# Side-chain swaps in a minibinder against a BMC domain-containing protein

The target was a BMC domain-containing protein from Bacillales.

Target sequence: MREALGMVETIGMTAAIRAADMMIKCAYIEVAGFEKSGAGYVTVLIKGSTASVQAALEIGEEEAGRTGQIIAVHAINNPYEGIRSLIPVDRMENEDEEL

Starting binder: SFSQRDFDLVDALKKIVMPLLRAGDRKSARKIFLGFLKNAEGAEFKEFYQSFRGIPSDKDMERIIKIFFEALSSFKAKFDAEQAN

Here is the predicted structure of the unmutated complex.
């Protein structure tokens, strides 16, 4: 199985749709679905090749840095154990919000 | 949060907008879609309308419309499942 999955978690529908639009526009991925939590968070599920999913997640993460409305990005079929290339970048003191 | 009425209105909107897109009438599809968002009572629809920083191209708008319907369809499927359980 060569198809990878990615997840982008956002605050609200608008952020999810805008992130999905940007990822589709800039990478060769498909939207696999949307999930809405009871807290009002929305998760965009994407699929494609490992490379395409990673490119899309980088695009979504960059967009989050500009807007502050993306909570997290995750690759489900990450070939790096413990997401080694992402852990140093995504490593924050998770007890508090960003400064 | 979305109500059954919200989902019914979105379904009705989809039945008007998607045939226009399939027929290549992107301008009519855009007009009707944006008119719906502008006049919607739901806060999430109004917020989405206000997220447009300018007028997207016809191709960009078509992609956005399709993503919107896909998202609302997913939300509806979960809503329906919760009502059945």
């Amino acid at each position: 199985m060569r198809e990878a999955l990615g997840m982008v978690e956002t605050i609200g529908m608008t952020a999810a749709i805008r992130a999905a639009d940007m990822m589709i526009k800039c990478a060769y991925i498909e939207v696999a679905g949307f999930e809405k939590s009871g807290a009002g968070y929305v998760t965009v599920l994407i699929k494609g090749s490992t490379a395409s999913v990673q490119a899309a997640l980088e695009i979504g993460e960059e967009e989050a840095g500009r807007t502050g409305q993306i909570i997290a990005v995750h690759a489900i079929n990450n070939p790096y154990e413990g997401i080694r290339s992402l852990i140093p970048v995504d490593r924050m003191e998770n007890e508090d919000e960003e400064l | 949060s979305f109500s059954q009425r919200d989902f019914d209105l979105v379904d009705a909107l989809k039945k008007i907008v998607m045939p226009l897109l399939r027929a290549g009438d992107r301008k009519s599809a855009r007009k009707i879609f944006l008119g719906f968002l502008k006049n919607a009572e739901g806060a999430e629809f109004k917020e989405f309308y206000q997220s447009f920083r300018g007028i997207p191209s016809d191709k960009d708008m078509e992609r956005i419309i399709k993503i919107f319907f896909e998202a609302l369809s997913s939300f509806k499927a979960k809503f329906d499942a919760e009502q059945a359980n």

All structures and binding outcomes here were computed, and none was measured experimentally.

## 1. D60S

In the starting binder, our first reference, D60 on helix 4 formed a salt bridge with target K25. Introducing D60S was predicted to lower binding sharply. The complex could not be modelled reliably, perhaps because serine has neither the charge nor the reach to pair with that lysine.

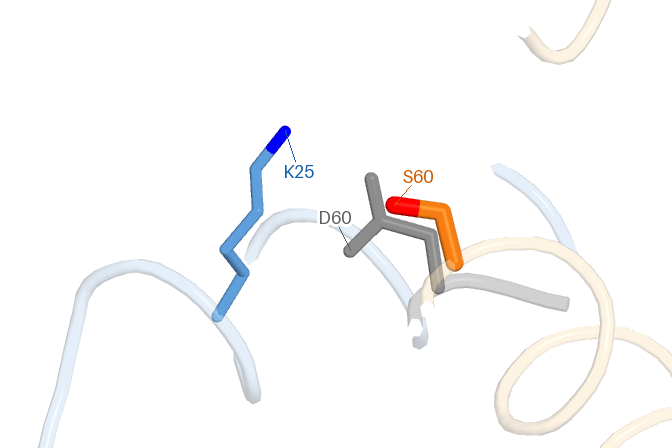
D60S beside target K25, with the old side chain in gray, the new one in orange and target residues in blue. Each close-up shows one of several predicted models, with close polar atoms joined by dashes; the text counts only contacts that most of the models share.

## 2. E47K/F48I

On binder helix 3, E47 rested against target T14, while F48 covered target M13, T14 and I17 and made a backbone hydrogen bond with T14. With E47K/F48I, the binder's predicted hold loosened greatly. No dependable binding mode emerged, and the cause could have been the charge reversal, the lost ring or both.

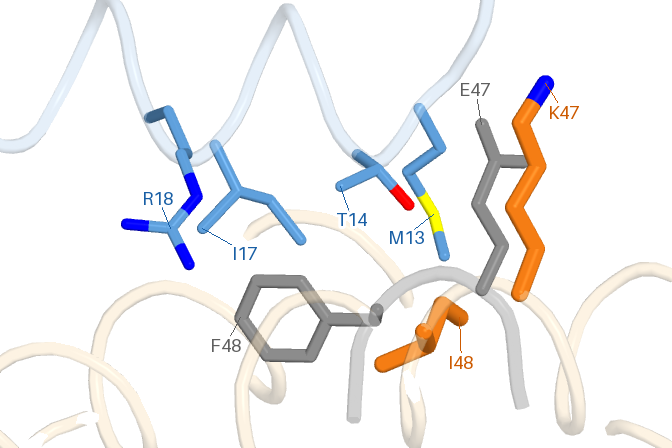
E47K/F48I with target M13, T14, I17 and R18.

## 3. R63H

R63, on binder helix 4, formed a salt bridge with target D21 and lay along I24 and K25, close to the lysine's like charge. The swap to histidine weakened predicted affinity. H63 touched only K25. Binder F68 also left target M13 and I17, although binder F45 reached M13 and binder S51 gained hydrogen bonding to target R18. Those gains apparently could not repay the lost salt bridge and packing.

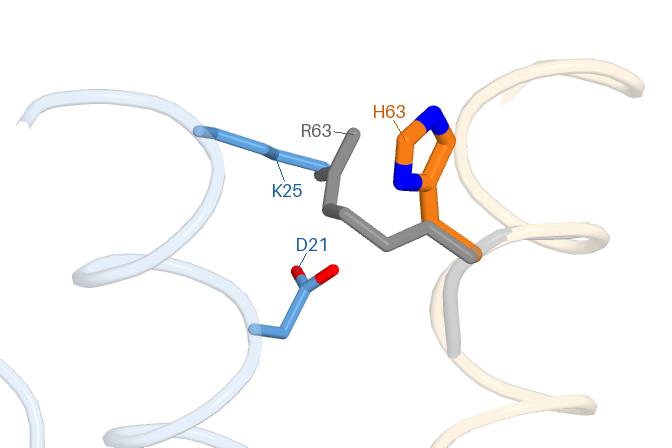
R63H near target D21 and K25, with the old binder superimposed on the new pose.

## 4. I67E/F68W

Binder I67 sat among target I17, A20, D21, I24 and F34, and its helix 4 neighbor F68 met target M13 and I17. Given I67E/F68W, the binder was expected to bind far worse. Its placement became uncertain. A carboxylate in a largely nonpolar patch beside D21 seems costly, but the bulkier tryptophan may have contributed too.

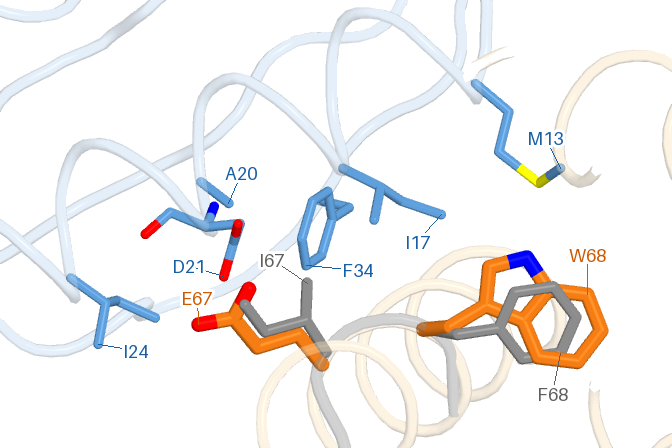
I67E/F68W overlaid on the reference pose, with target M13, I17, A20, D21, I24 and F34.

## 5. R63H/K78E

This design combined the histidine swap at binder R63, the partner of target D21, with a swap at K78, which hydrogen-bonded from helix 4 to the backbone of target K36. The pair made for a much poorer predicted binder than the reference. H63 now hydrogen-bonded to D21 and binder S51 to target R18, while binder E47 lost target T14. E78 kept the backbone bond but lay against target E35. Since R63H alone had cost less, repulsion between these glutamates probably added to the damage.

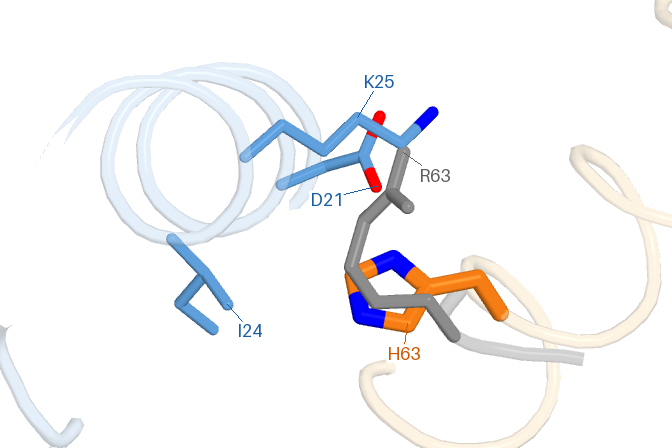
The R63H swap of this pair, with target D21, I24 and K25.

## 6. F75E

The ring of F75, on binder helix 4, nestled against target M13, F34, K36 and V42. Once F75E was in the sequence, computed affinity was far lower. There was no trustworthy complex to inspect, but this mostly hydrophobic site would presumably compensate poorly for stripping water from a glutamate, even with K36 nearby.

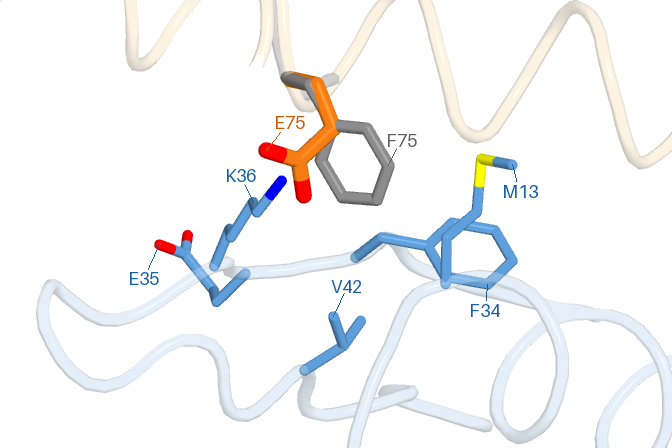
F75E overlaid on the reference pose, among target M13, F34, E35, K36 and V42.

## 7. R63A/F75V

Both swaps shortened helix 4 side chains: binder R63, paired with target D21, and binder F75, seated by target M13 and F34. Introducing them was predicted to reduce binding severely. The binder found no convincing position. Giving up a salt bridge and an aromatic surface together could explain that, though their shares cannot be separated.

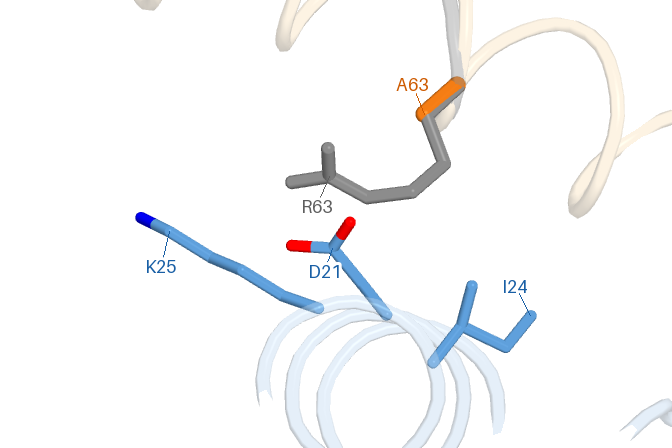
The R63A swap overlaid on the reference pose, with target D21, I24 and K25.

## 8. F52W

F52, on binder helix 3, only grazed target R18. With F52W, the modelled hold on the target loosened. The tryptophan did settle against R18, but the salt bridge from binder D60 to target K25 disappeared. The larger ring may have bought its contact by shifting the binder.

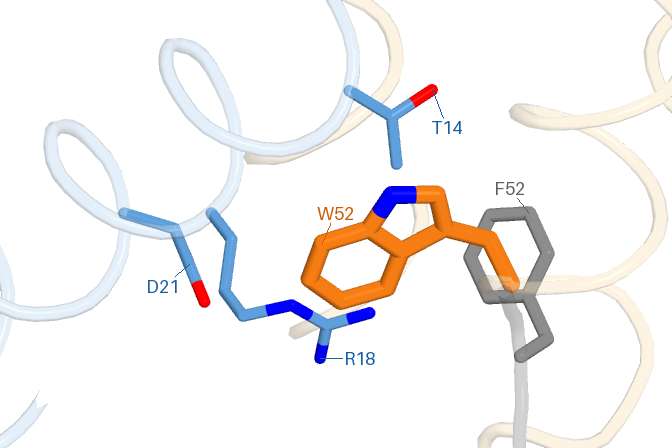
F52W near target T14, R18 and D21, with the old binder superimposed on the new pose.

## 9. R63K

Here binder R63 became lysine, retaining a positive charge opposite target D21 and beside I24 and K25. Predicted affinity weakened greatly, and no well-defined complex was obtained. Charge alone was evidently insufficient. Taken with the histidine result, this suggests that the site favors arginine's long reach and flat, hydrogen-bonding guanidinium group.

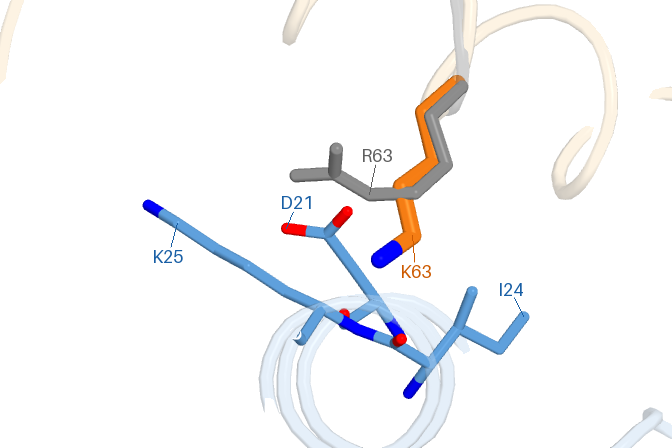
R63K overlaid on the reference pose, with target D21, I24 and K25.

## 10. I64H

I64, on binder helix 4, leaned on target D21. Given histidine there, the binder was expected to bind much worse. The model left its position unresolved. Although histidine could in principle hydrogen-bond to aspartate, its polar ring may have fitted badly in the space that isoleucine had filled.

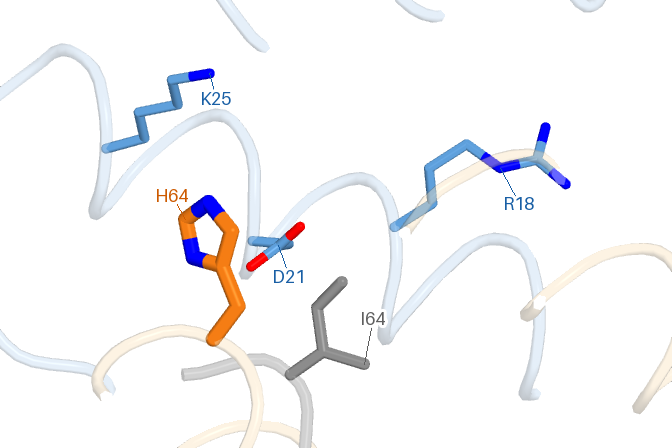
I64H with target R18, D21 and K25.

## 11. I64Q

The same binder isoleucine against target D21 was next replaced by flexible, polar glutamine. This was likely a far poorer binder than the reference, again without a reliable docked arrangement. Both swaps at this position point to a need for nonpolar packing, whether against the target or within the binder, despite the charged neighbor.

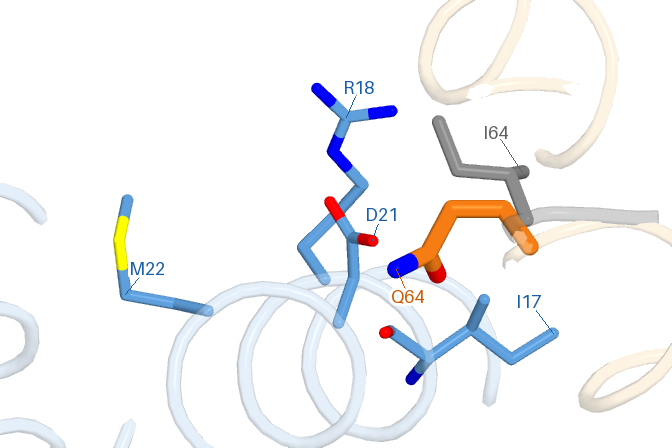
I64Q overlaid on the reference pose, with target I17, R18, D21 and M22.

## 12. E47N

Binder E47, which lay against target T14, was now changed on its own. With asparagine in the sequence, computed affinity was lower. Yet N47 hydrogen-bonded to T14, and binder E44 gained a hydrogen bond to the backbone of target M13. These contacts do not explain the loss.

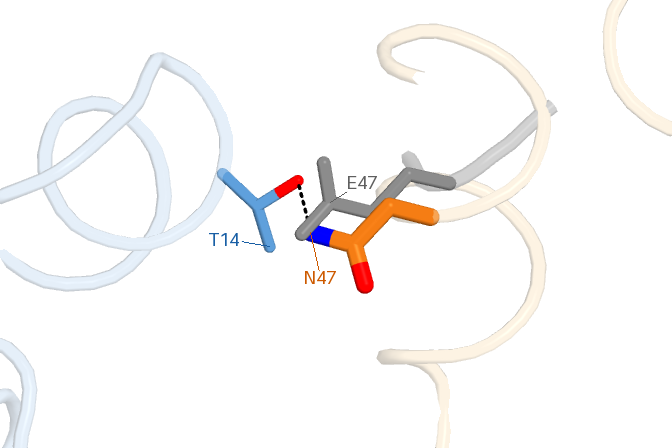
E47N beside target T14.

## 13. E70H

E70, on binder helix 4, made only glancing contact with target V31 and F34. Introducing E70H was predicted to raise binding, and this design became the reference. H70 lay against target V31, G33 and F34, although binder F68 lost touch with target M13. A largely neutral ring probably suited this nonpolar stretch of strand better than a carboxylate did.

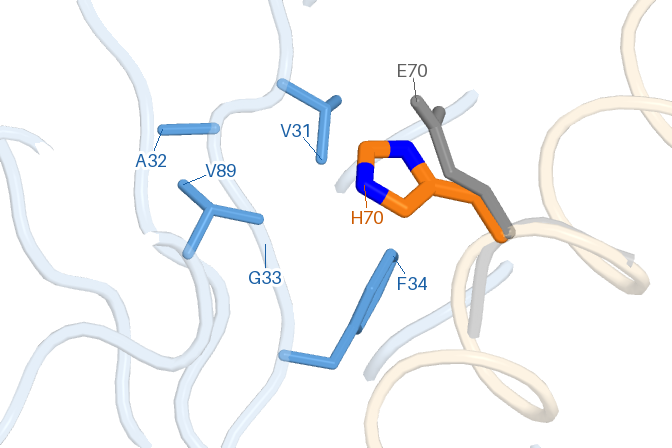
E70H with target V31, A32, G33, F34 and V89.

## 14. G42N/F52I

In the new reference, binder G42 sat in a loop with no persistent target contact, and binder F52 rested on target R18. With G42N/F52I, the predicted hold tightened, and both swaps were carried forward alongside H70. N42 still made no lasting contact and I52 merely brushed R18, but binder F48 and F68 both regained packing against target M13. A smaller residue at 52 may have let the binder seat better, which would fit the loss with tryptophan. However, an effect of N42 on the loop cannot be excluded.

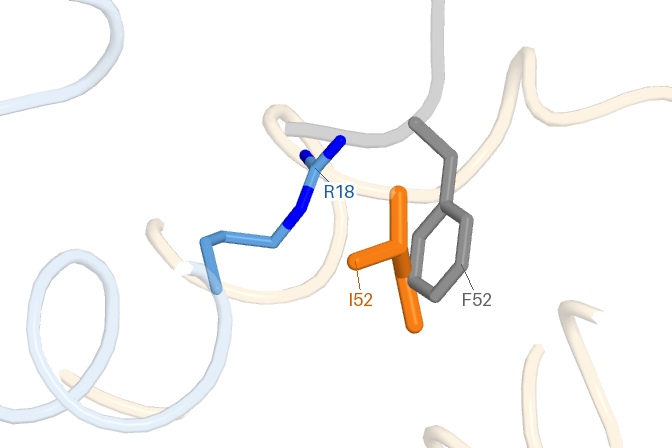
The F52I swap of this pair, beside target R18.

## 15. S51K/I67F

S51, on binder helix 3, now hydrogen-bonded with target R18, while binder I67 still filled the patch of target I17, A20, D21, I24 and F34. The S51K/I67F pair cut predicted affinity steeply and left no credible model of the complex. Lysine may have been repelled by R18, or phenylalanine may have overfilled the patch; neither swap was tried alone.

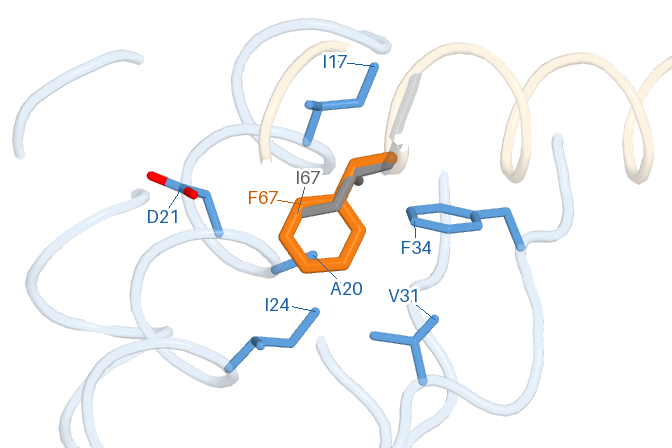
The I67F swap overlaid on the reference pose, with target I17, A20, D21, I24, V31 and F34.

## 16. E44Q/H70W

E44, on binder helix 3, formed a salt bridge with target K36, and binder H70 covered target V31 and F34. Given E44Q/H70W, the binder was expected to bind less well. Q44 lost the bridge and only skimmed target M13 and T14. W70 spread along the target strand from V31 to F34, while binder F75 lost its contact with F34. The missing charge pair, the disturbed packing or both may have outweighed the broader ring contact.

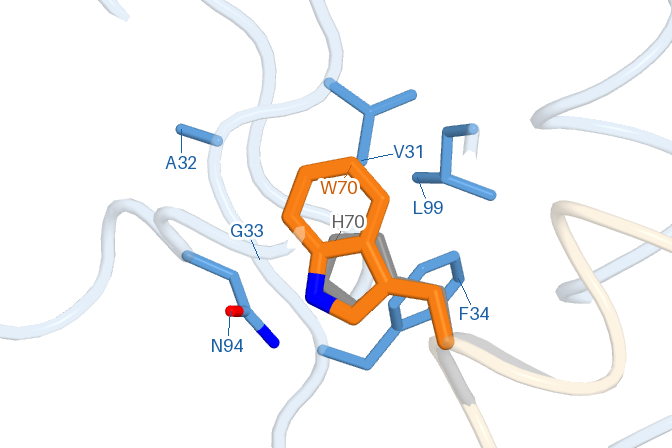
The H70W swap near target V31, A32, G33, F34, N94 and L99, with the old binder superimposed on the new pose.

## 17. K78Q

Binder K78, hydrogen-bonded to the backbone of target K36, was swapped for glutamine. This was a better predicted binder than the reference, and the swap was kept. Q78 preserved the backbone bond and added packing against target E35. Glutamate had made similar contacts in design 5, so neutrality plausibly mattered: an amide is repelled by neither E35 nor K36.

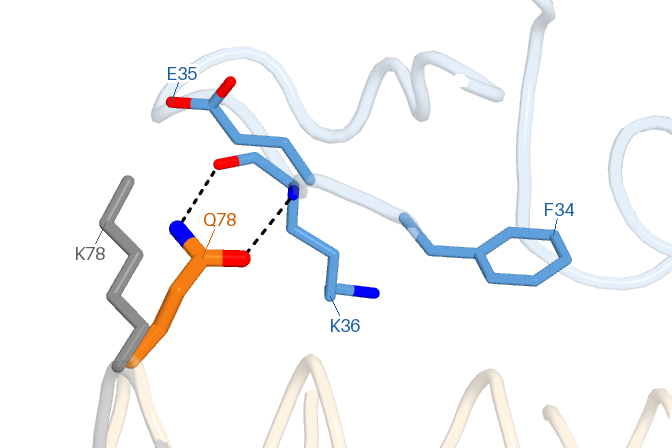
K78Q with target F34, E35 and K36.

## The best design and what the target favors

Design 17, carrying G42N/F52I/E70H/K78Q, was the best overall. It was predicted to bind far better than the starting binder, with a confidently modelled interface.

Final binder: SFSQRDFDLVDALKKIVMPLLRAGDRKSARKIFLGFLKNAENAEFKEFYQSIRGIPSDKDMERIIKIFFHALSSFKAQFDAEQAN

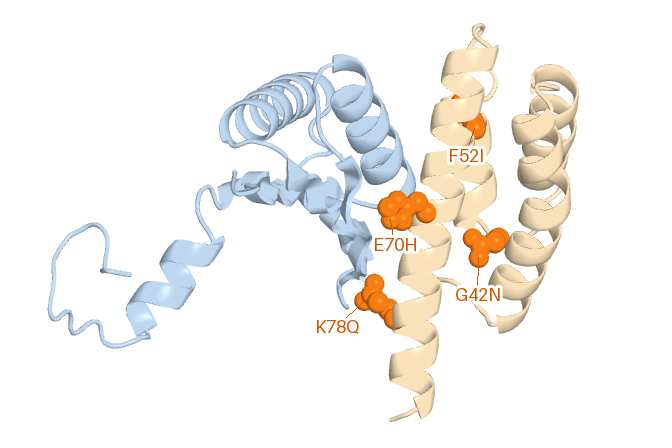
The final complex, with the target in pale blue, the binder in pale orange and side chains that differ from the start as orange spheres.

The predictions favored a hydrophobic center, with binder F48, I67, F68, A71 and F75 covering the target surface around M13, I17 and F34, and a nonpolar I64 alongside. Around that center, they favored arginine at binder position 63 for target D21, histidine at 70 against target V31 and F34, and neutral glutamine at 78 beside target E35 and K36. Binder N42 and I52 were supported only as a pair.

The best design also had binder E44 paired with target K36, E47 against target T14, and S51 hydrogen-bonded to target R18. Binder D60 seemed worth keeping, although its salt bridge was absent from the final model.

The predictions disfavored polar replacements at binder positions 64 and 75, shorter substitutes for R63, asparagine at 47, tryptophan at 52 and, probably, an acid facing target E35. Several poorer designs gained a hydrogen bond or extra packing, so a new contact is best judged together with what happens across the rest of the interface.